# Mutational analysis of a minibinder against a Micrococcaceae glyoxalase

The target was a glyoxalase from Micrococcaceae.

Target sequence: MRLHHIQLAMPAGLEDTARHFYAELLGLEEVERPARAHDGQLWFCCFDDQGLVTAEIHLEVGAPVPAGSGHTGLRLADREELALLAHTLEQADVQVDWSERHSFEGYERFFVQDPFGNHLELLAPAYL

Starting minibinder sequence: SRLEELLERVDAAKEAFPEDFRGDPVSGYPPDSPEGRLASMMGPDPGFLEQLEAYVRAVAAGDEEKAEDAILILRALHRRRVRRRLRRRR

Predicted complex (target, then binder):
Amino acid sequence: MRLHHIQLAMPAGLEDTARHFYAELLGLEEVERPARAHDGQLWFCCFDDQGLVTAEIHLEVGAPVPAGSGHTGLRLADREELALLAHTLEQADVQVDWSERHSFEGYERFFVQDPFGNHLELLAPAYL
Amino acid sequence: SRLEELLERVDAAKEAFPEDFRGDPVSGYPPDSPEGRLASMMGPDPGFLEQLEAYVRAVAAGDEEKAEDAILILRALHRRRVRRRLRRRR
């Protein structure tokens, strides 16, 4: 069994804000929805170190963002890419939370929220 | 030193892509120092000089965590410049 996708919520009318965050800042690739799929979604692909698609993020347009501690974890190749992504997000006025940087053995990590309040964890192998 | 290791990477990239790393002396660092050489070759890249200064200040203050973060960003900025150069050759 493999993770295929995560569905997250976003407000209607903020599609360009979603694209800026998920494509421009995070570096994910927007993909076209199948013609018979659920309308009102934005689809982004995640990649492994070899450039193969490993999972998708589907943003449901017009759905309320759930309250709570749930989050999506995204792994980067190494600590250099993690540090650069955190810096890129800070330069875009995204609040980067390093308070749990060392609390997950084998990893370094930070937490952010997307523009809609979805919680994201960004992590890389601490060795690399 | 950590900057000397980065300088070795930049020197190797300069041998492969000399047009991309020709740089003029444009910093207040001694020109023969690792800092001065890196500032000359990478200084035009946005954010590089800022992070180079952050590294130098962190080392002077004995702040190992800040020095580590700055060097990681410097290494990532260099790797991205090399990737942009390879794409433009096509």

All structures and binding outcomes described here were predicted by computation, and none was measured.

## 1. L77V and R80K

The mutations L77V and R80K, both in the binder's fourth helix, gave a poorer predicted binder than the starting design, which remained the parent sequence. L77 had packed against target L84, which the shorter valine only grazed. Lysine preserved the packing of R80 on L84 but lost its salt bridge to target E81. Binder R83 paired with E81 instead, apparently without making up the difference.

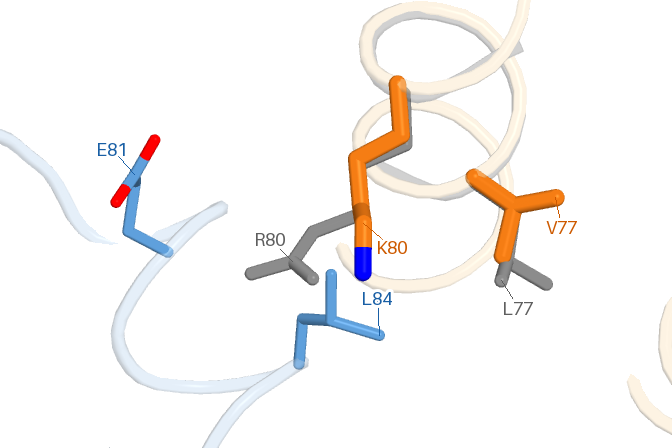
R80K and L77V beside target E81 and L84, with old side chains in gray, new ones in orange and target residues in blue. Dashes in these pictures mark polar contacts in a single prediction; the text follows the consensus of the predictions, so the two can differ.

## 2. L72E and R83F

Combining L72E with R83F in helix 4 produced a far poorer predicted binder, which could not be placed reliably on the target. L72 had rested against target R79, E80 and A83, whereas binder R83 had only brushed target E81. Replacing a hydrophobic contact with a carboxylate next to E80 was the likelier cause, although the mutations were not tested separately.

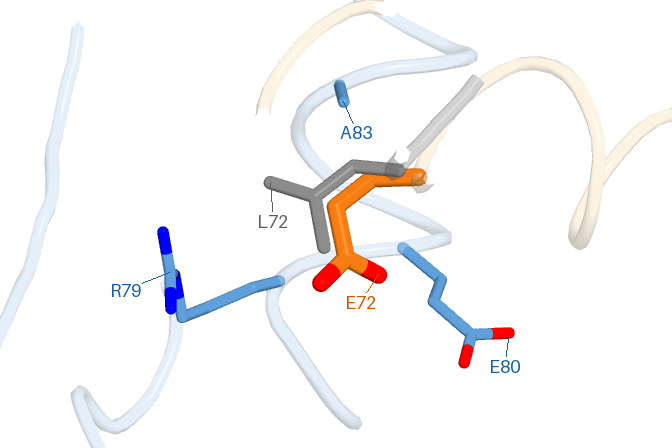
L72E with target R79, E80 and A83.

## 3. I73Q

On its own, I73Q made the design a much poorer predicted binder. This helix 4 isoleucine had packed against target A83, L84 and H87, and with glutamine no dependable binding mode emerged. A flexible, polar amide probably suited this largely nonpolar patch less well than a branched hydrocarbon did.

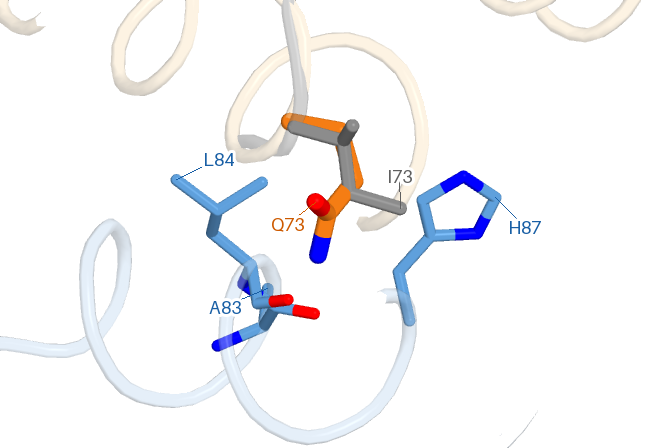
I73Q laid onto the parent's pose, with target A83, L84 and H87.

## 4. I73T and R80L

A far poorer predicted binder also resulted from I73T with R80L. Threonine, branched like isoleucine but smaller and polar, lost target L84 and scarcely reached A83 and H87. L80 still packed on L84, while the salt bridge to target E81 passed to binder R83. Binder L72 also lost its packing on target E80 and A83, and L77 its packing on L84, suggesting that the pair loosened the whole hydrophobic face.

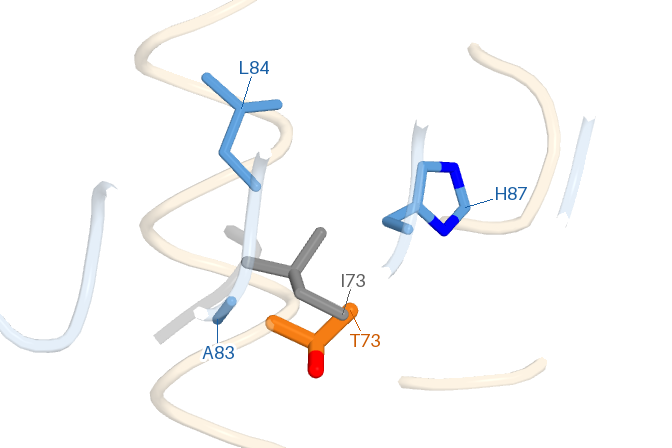
I73T with target A83, L84 and H87.

## 5. A76Y

The A76Y variant was about as good a predicted binder as the parent sequence and was not carried forward. Alanine at this helix 4 position had touched target E80 and L84, and tyrosine extended the packing to E81. However, binder L77 and R80 both came away from L84, and R80 lost its salt bridge to E81. The ring's added contact may have offset what its neighbors gave up.

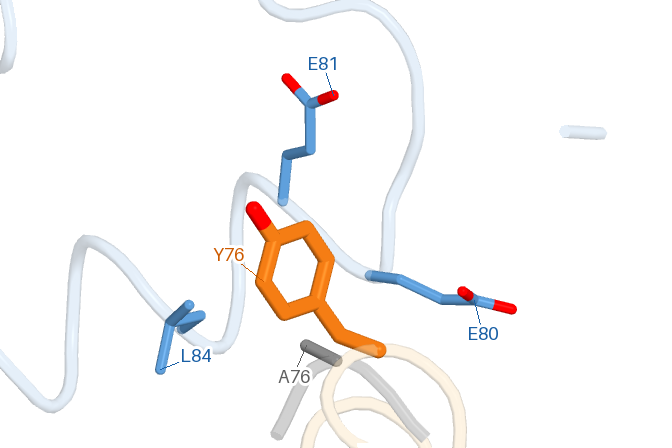
A76Y with target E80, E81 and L84.

## 6. A76G and R79P

Together, A76G and R79P yielded a much poorer predicted binder, with no well-defined position on the target. In the parent, A76 had packed on target E80 and L84, and binder R79 had formed salt bridges to target D78, E80 and E81. Besides removing those side chains, the mutations probably destabilized helix 4, since glycine adds flexibility and proline interrupts backbone hydrogen bonding.

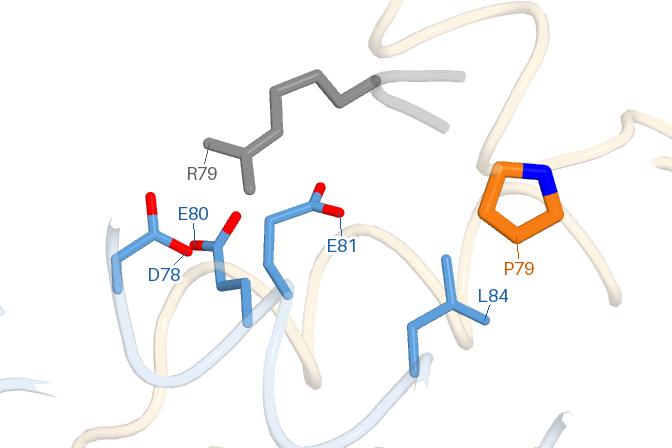
R79P superimposed on the parent's pose, with target D78, E80, E81 and L84.

## 7. R80S

With R80S alone, the design was a poorer predicted binder. Serine made no lasting contact where arginine had paired with target E81 and packed on L84. Binder R83 again took up E81, which suggested that a substitute salt bridge could not replace a side chain offering both charge and a long aliphatic stem.

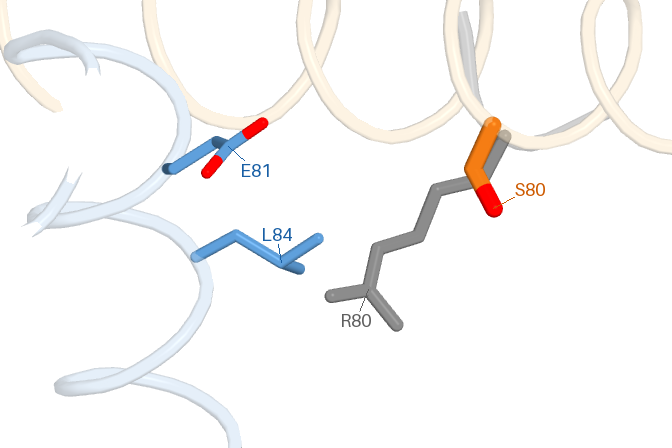
R80S with target E81 and L84.

## 8. A76N

The single mutation A76N led to a far poorer predicted binder. Alanine had sat against target E80 and L84, but the asparagine variant could not be positioned with confidence. Size alone was an unlikely explanation, because the larger tyrosine had been tolerated. A short polar amide beside L84, or asparagine's weak helix propensity, was more plausible.

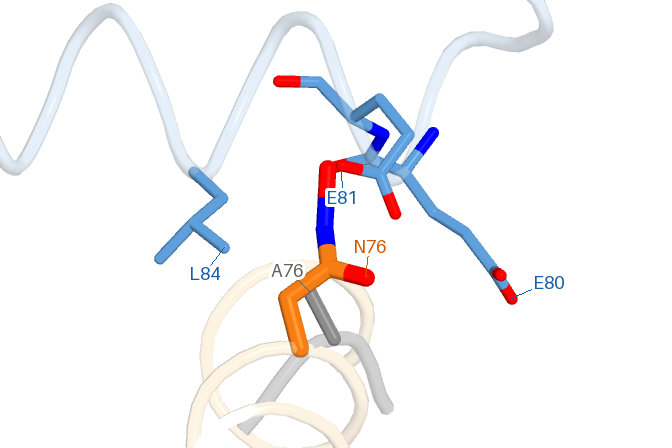
A76N with target E80, E81 and L84.

## 9. Q51W and R80N

Pairing Q51W in helix 3 with R80N in helix 4 gave a much poorer predicted binder and no reliable complex. Q51 had lain at the edge of target H87, while R80 had engaged target E81 and L84. Shortening residue 80 probably contributed, as with serine, and the bulky tryptophan may have added a penalty of its own.

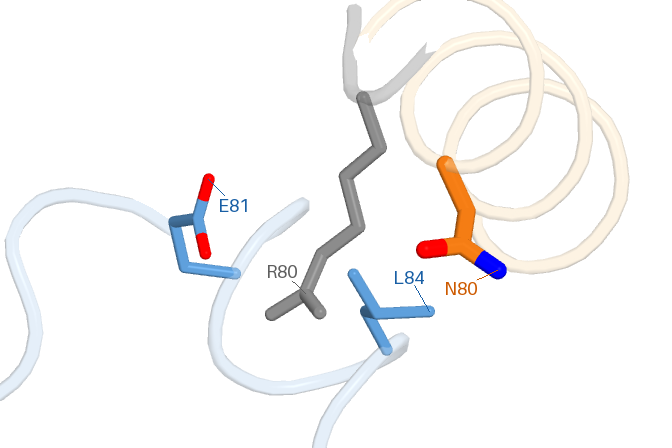
R80N with target E81 and L84.

## 10. R79E and R80D

The double charge reversal R79E and R80D left a poorer predicted binder. Both arginines had bound the target's acidic cluster of D78, E80 and E81. Now binder E79 lay near the like charge of target E80, presumably repelling it, and binder D80 had no stable partner. Binder R9 lost its salt bridge to E80, and L72 and L77 lost some packing. New contacts from binder E65 and E68 to target R79 may have softened the loss, although E65 also approached the negatively charged target E108.

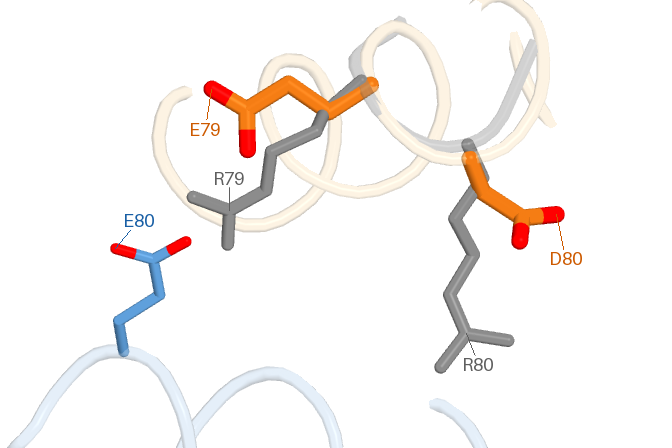
R79E and R80D near target E80, with the parent binder laid onto the new pose.

## 11. Q51N and D69E

The mutations Q51N and D69E produced a far poorer predicted binder. N51 gained a hydrogen bond to target H87, and E69, in helix 4, kept the aspartate's salt bridge to target R101. The only contact lost was the salt bridge from binder R9 to target E80, so the contacts did not readily explain so large a decline.

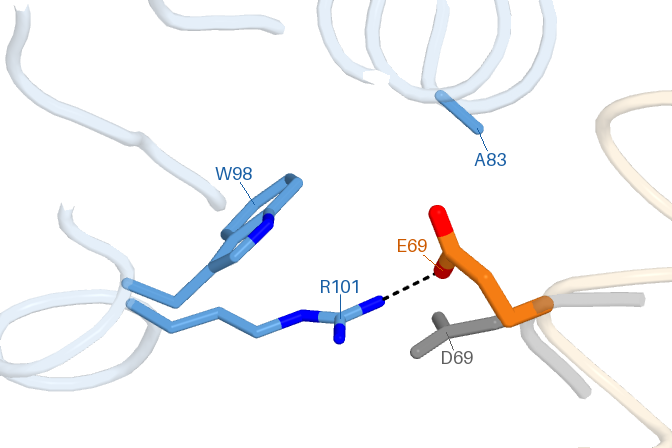
D69E with target A83, W98 and R101.

## 12. I73L and R80I

Introducing I73L and R80I made a much poorer predicted binder whose placement was uncertain. Isoleucine at position 80 could not replace the arginine's salt bridge to target E81. Leucine kept position 73 hydrophobic, but its different branching may have fitted target A83, L84 and H87 less well. The two effects could not be separated.

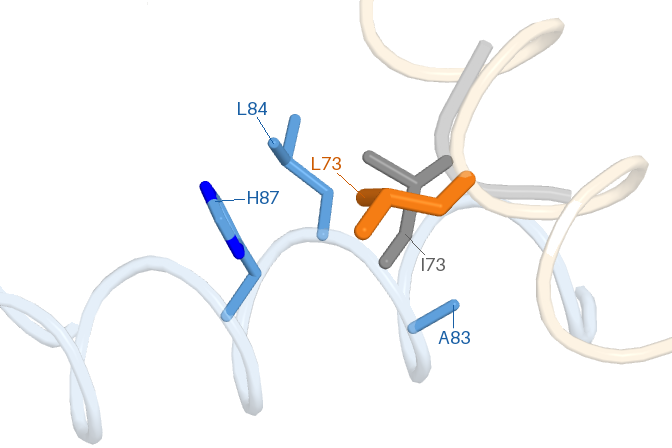
I73L with target A83, L84 and H87.

## 13. R9M and R80W

The variant carrying R9M in helix 1 and R80W in helix 4 was a far poorer predicted binder. The arginines had formed salt bridges to target E80 and E81, respectively, and neither replacement held a steady contact. Although binder R83 picked up E81, large hydrophobic side chains appeared to be poor substitutes for these two positive charges.

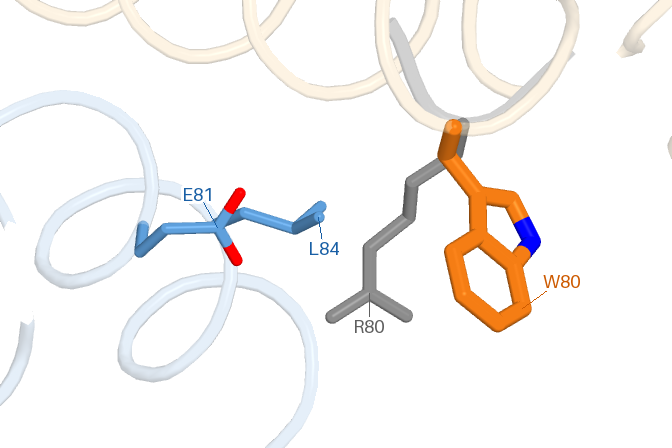
R80W with target E81 and L84.

## 14. D24Y and R75L

D24Y with R75L gave a better predicted binder, which became the parent sequence. Residue 24, in a loop, had no consistent target contact before or after. In helix 4, L75 kept the arginine's packing on target E80 while giving up its salt bridge, and binder E50 gained a hydrogen bond to target H87. The benefit may have come indirectly, from a small change in how the binder sat, and could not be assigned to either mutation.

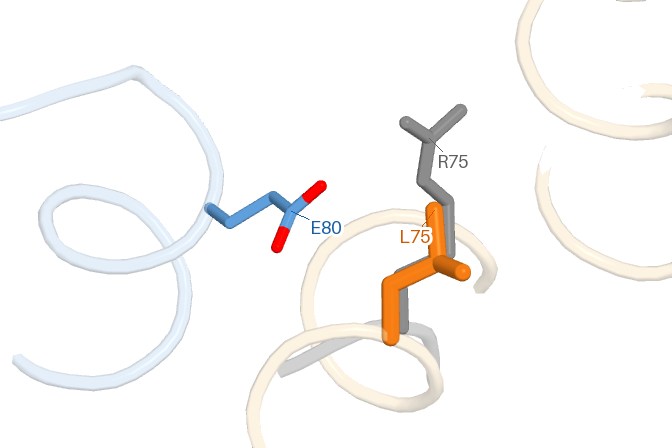
R75L with target E80.

## 15. E50D and E65L

Relative to the new parent sequence, E50D with E65L was a poorer predicted binder. In helix 3, the shorter aspartate lost the hydrogen bond to target H87. In helix 4, E65 had packed against target R101, formed a salt bridge with it and hydrogen-bonded to target H102, whereas leucine merely grazed H102. Either loss of polar contact could have been responsible.

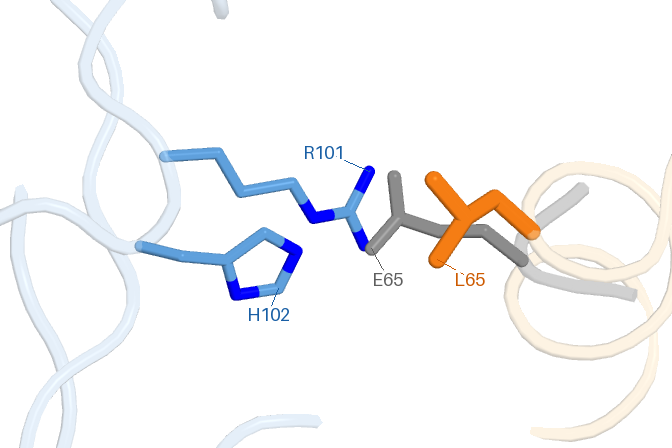
E65L with target R101 and H102.

## 16. E50G and L72V

A much poorer predicted binder followed from E50G and L72V, and no trustworthy bound arrangement was found. Glycine removed the side chain that had reached target H87. Valine, shorter than leucine and less favorable in a helix, probably covered target R79, E80 and A83 less fully, though its share of the decline was unknown.

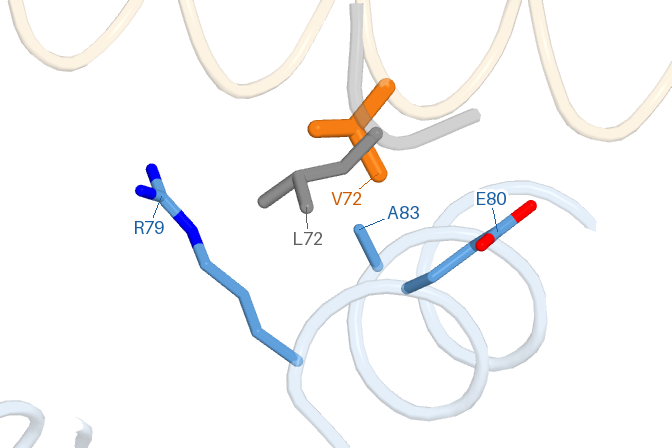
L72V with target R79, E80 and A83.

## 17. E50N and E65Y

E50N combined with E65Y made a poorer predicted binder. Asparagine, like aspartate, failed to hold target H87, suggesting that the contact depended on glutamate's length. Tyrosine packed on target H102 and kept a hydrogen bond to it, but lost the packing and salt bridge with target R101.

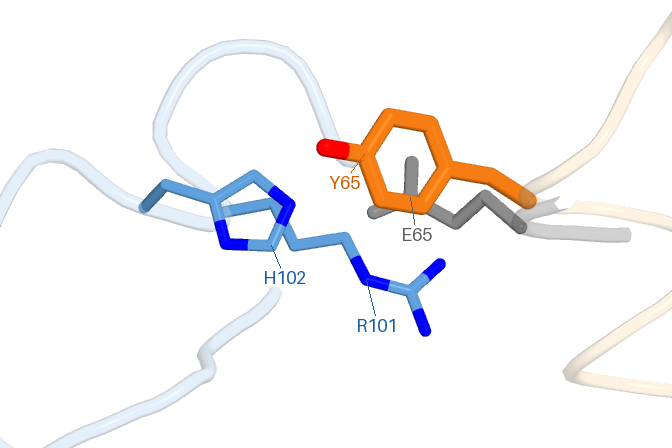
E65Y with target R101 and H102.

## 18. E5R

The helix 1 mutation E5R yielded a better predicted binder and was carried into the parent sequence. Glutamate had made no steady target contact, and arginine only brushed the target's terminal L128, while binder R79 lost its salt bridge to target E80. These contacts did not explain the gain. A more positive charge may have complemented the acidic target at longer range.

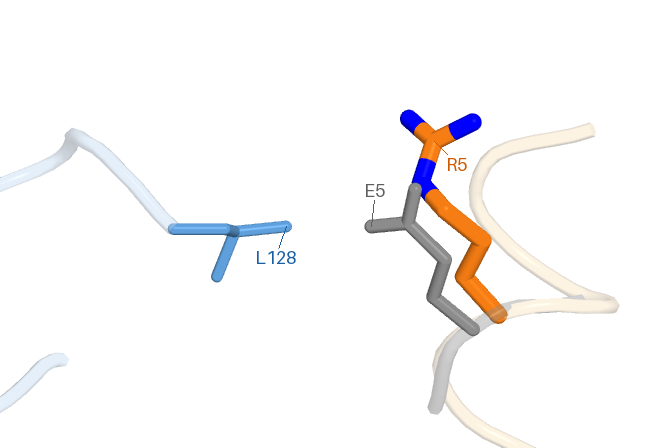
E5R with target L128.

## 19. R9Q and E65K

Adding R9Q and E65K to that parent sequence produced a far poorer predicted binder. Glutamine lost the salt bridge to target E80, lysine kept none of the contacts with target R101 and H102, and binder E50 released target H87. A positive charge was probably ill suited to R101, although the loss of R9 may also have mattered.

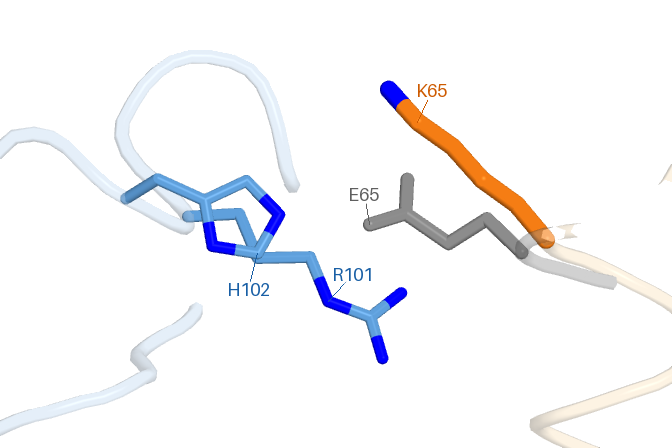
E65K with target R101 and H102.

## The final design and the preferences of the target

The best design carried E5R, D24Y and R75L. It was a far better predicted binder than the starting sequence, and its interface was modelled with confidence.

Final sequence: SRLERLLERVDAAKEAFPEDFRGYPVSGYPPDSPEGRLASMMGPDPGFLEQLEAYVRAVAAGDEEKAEDAILILLALHRRRVRRRLRRRR

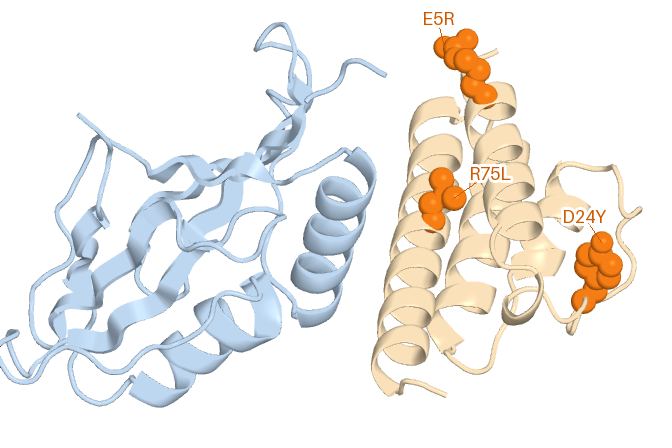
The whole final complex, with the target in pale blue, the binder in pale orange and the side chains changed by E5R, D24Y and R75L as orange spheres.

The predictions favored an interface carried by helix 4, with binder L72, I73 and A76 forming a hydrophobic center against the target helix around A83 and L84. Single mutations gave the clearest evidence: position 73 preferred isoleucine to glutamine, and position 76 accepted alanine or tyrosine but not asparagine.

Around that center, the predictions favored complementary charges. Arginines at binder positions 9, 79 and 80 met target D78, E80 and E81, and no replacement at position 80, even lysine, kept its salt bridge. Acidic side chains at binder positions 65, 68 and 69 met target R79, R101 and H102, while binder E50 and Q51 hydrogen-bonded to target H87. Most of these positions were changed only in pairs, and E68 not at all, so their individual importance remained uncertain.

The predictions disfavored polar replacements in the hydrophobic center other than that tyrosine, helix-breaking residues in helix 4, and removal or reversal of these flanking charges. They favored keeping the main contacts intact while adding arginine at position 5 and, as a pair, tyrosine at 24 and leucine at 75.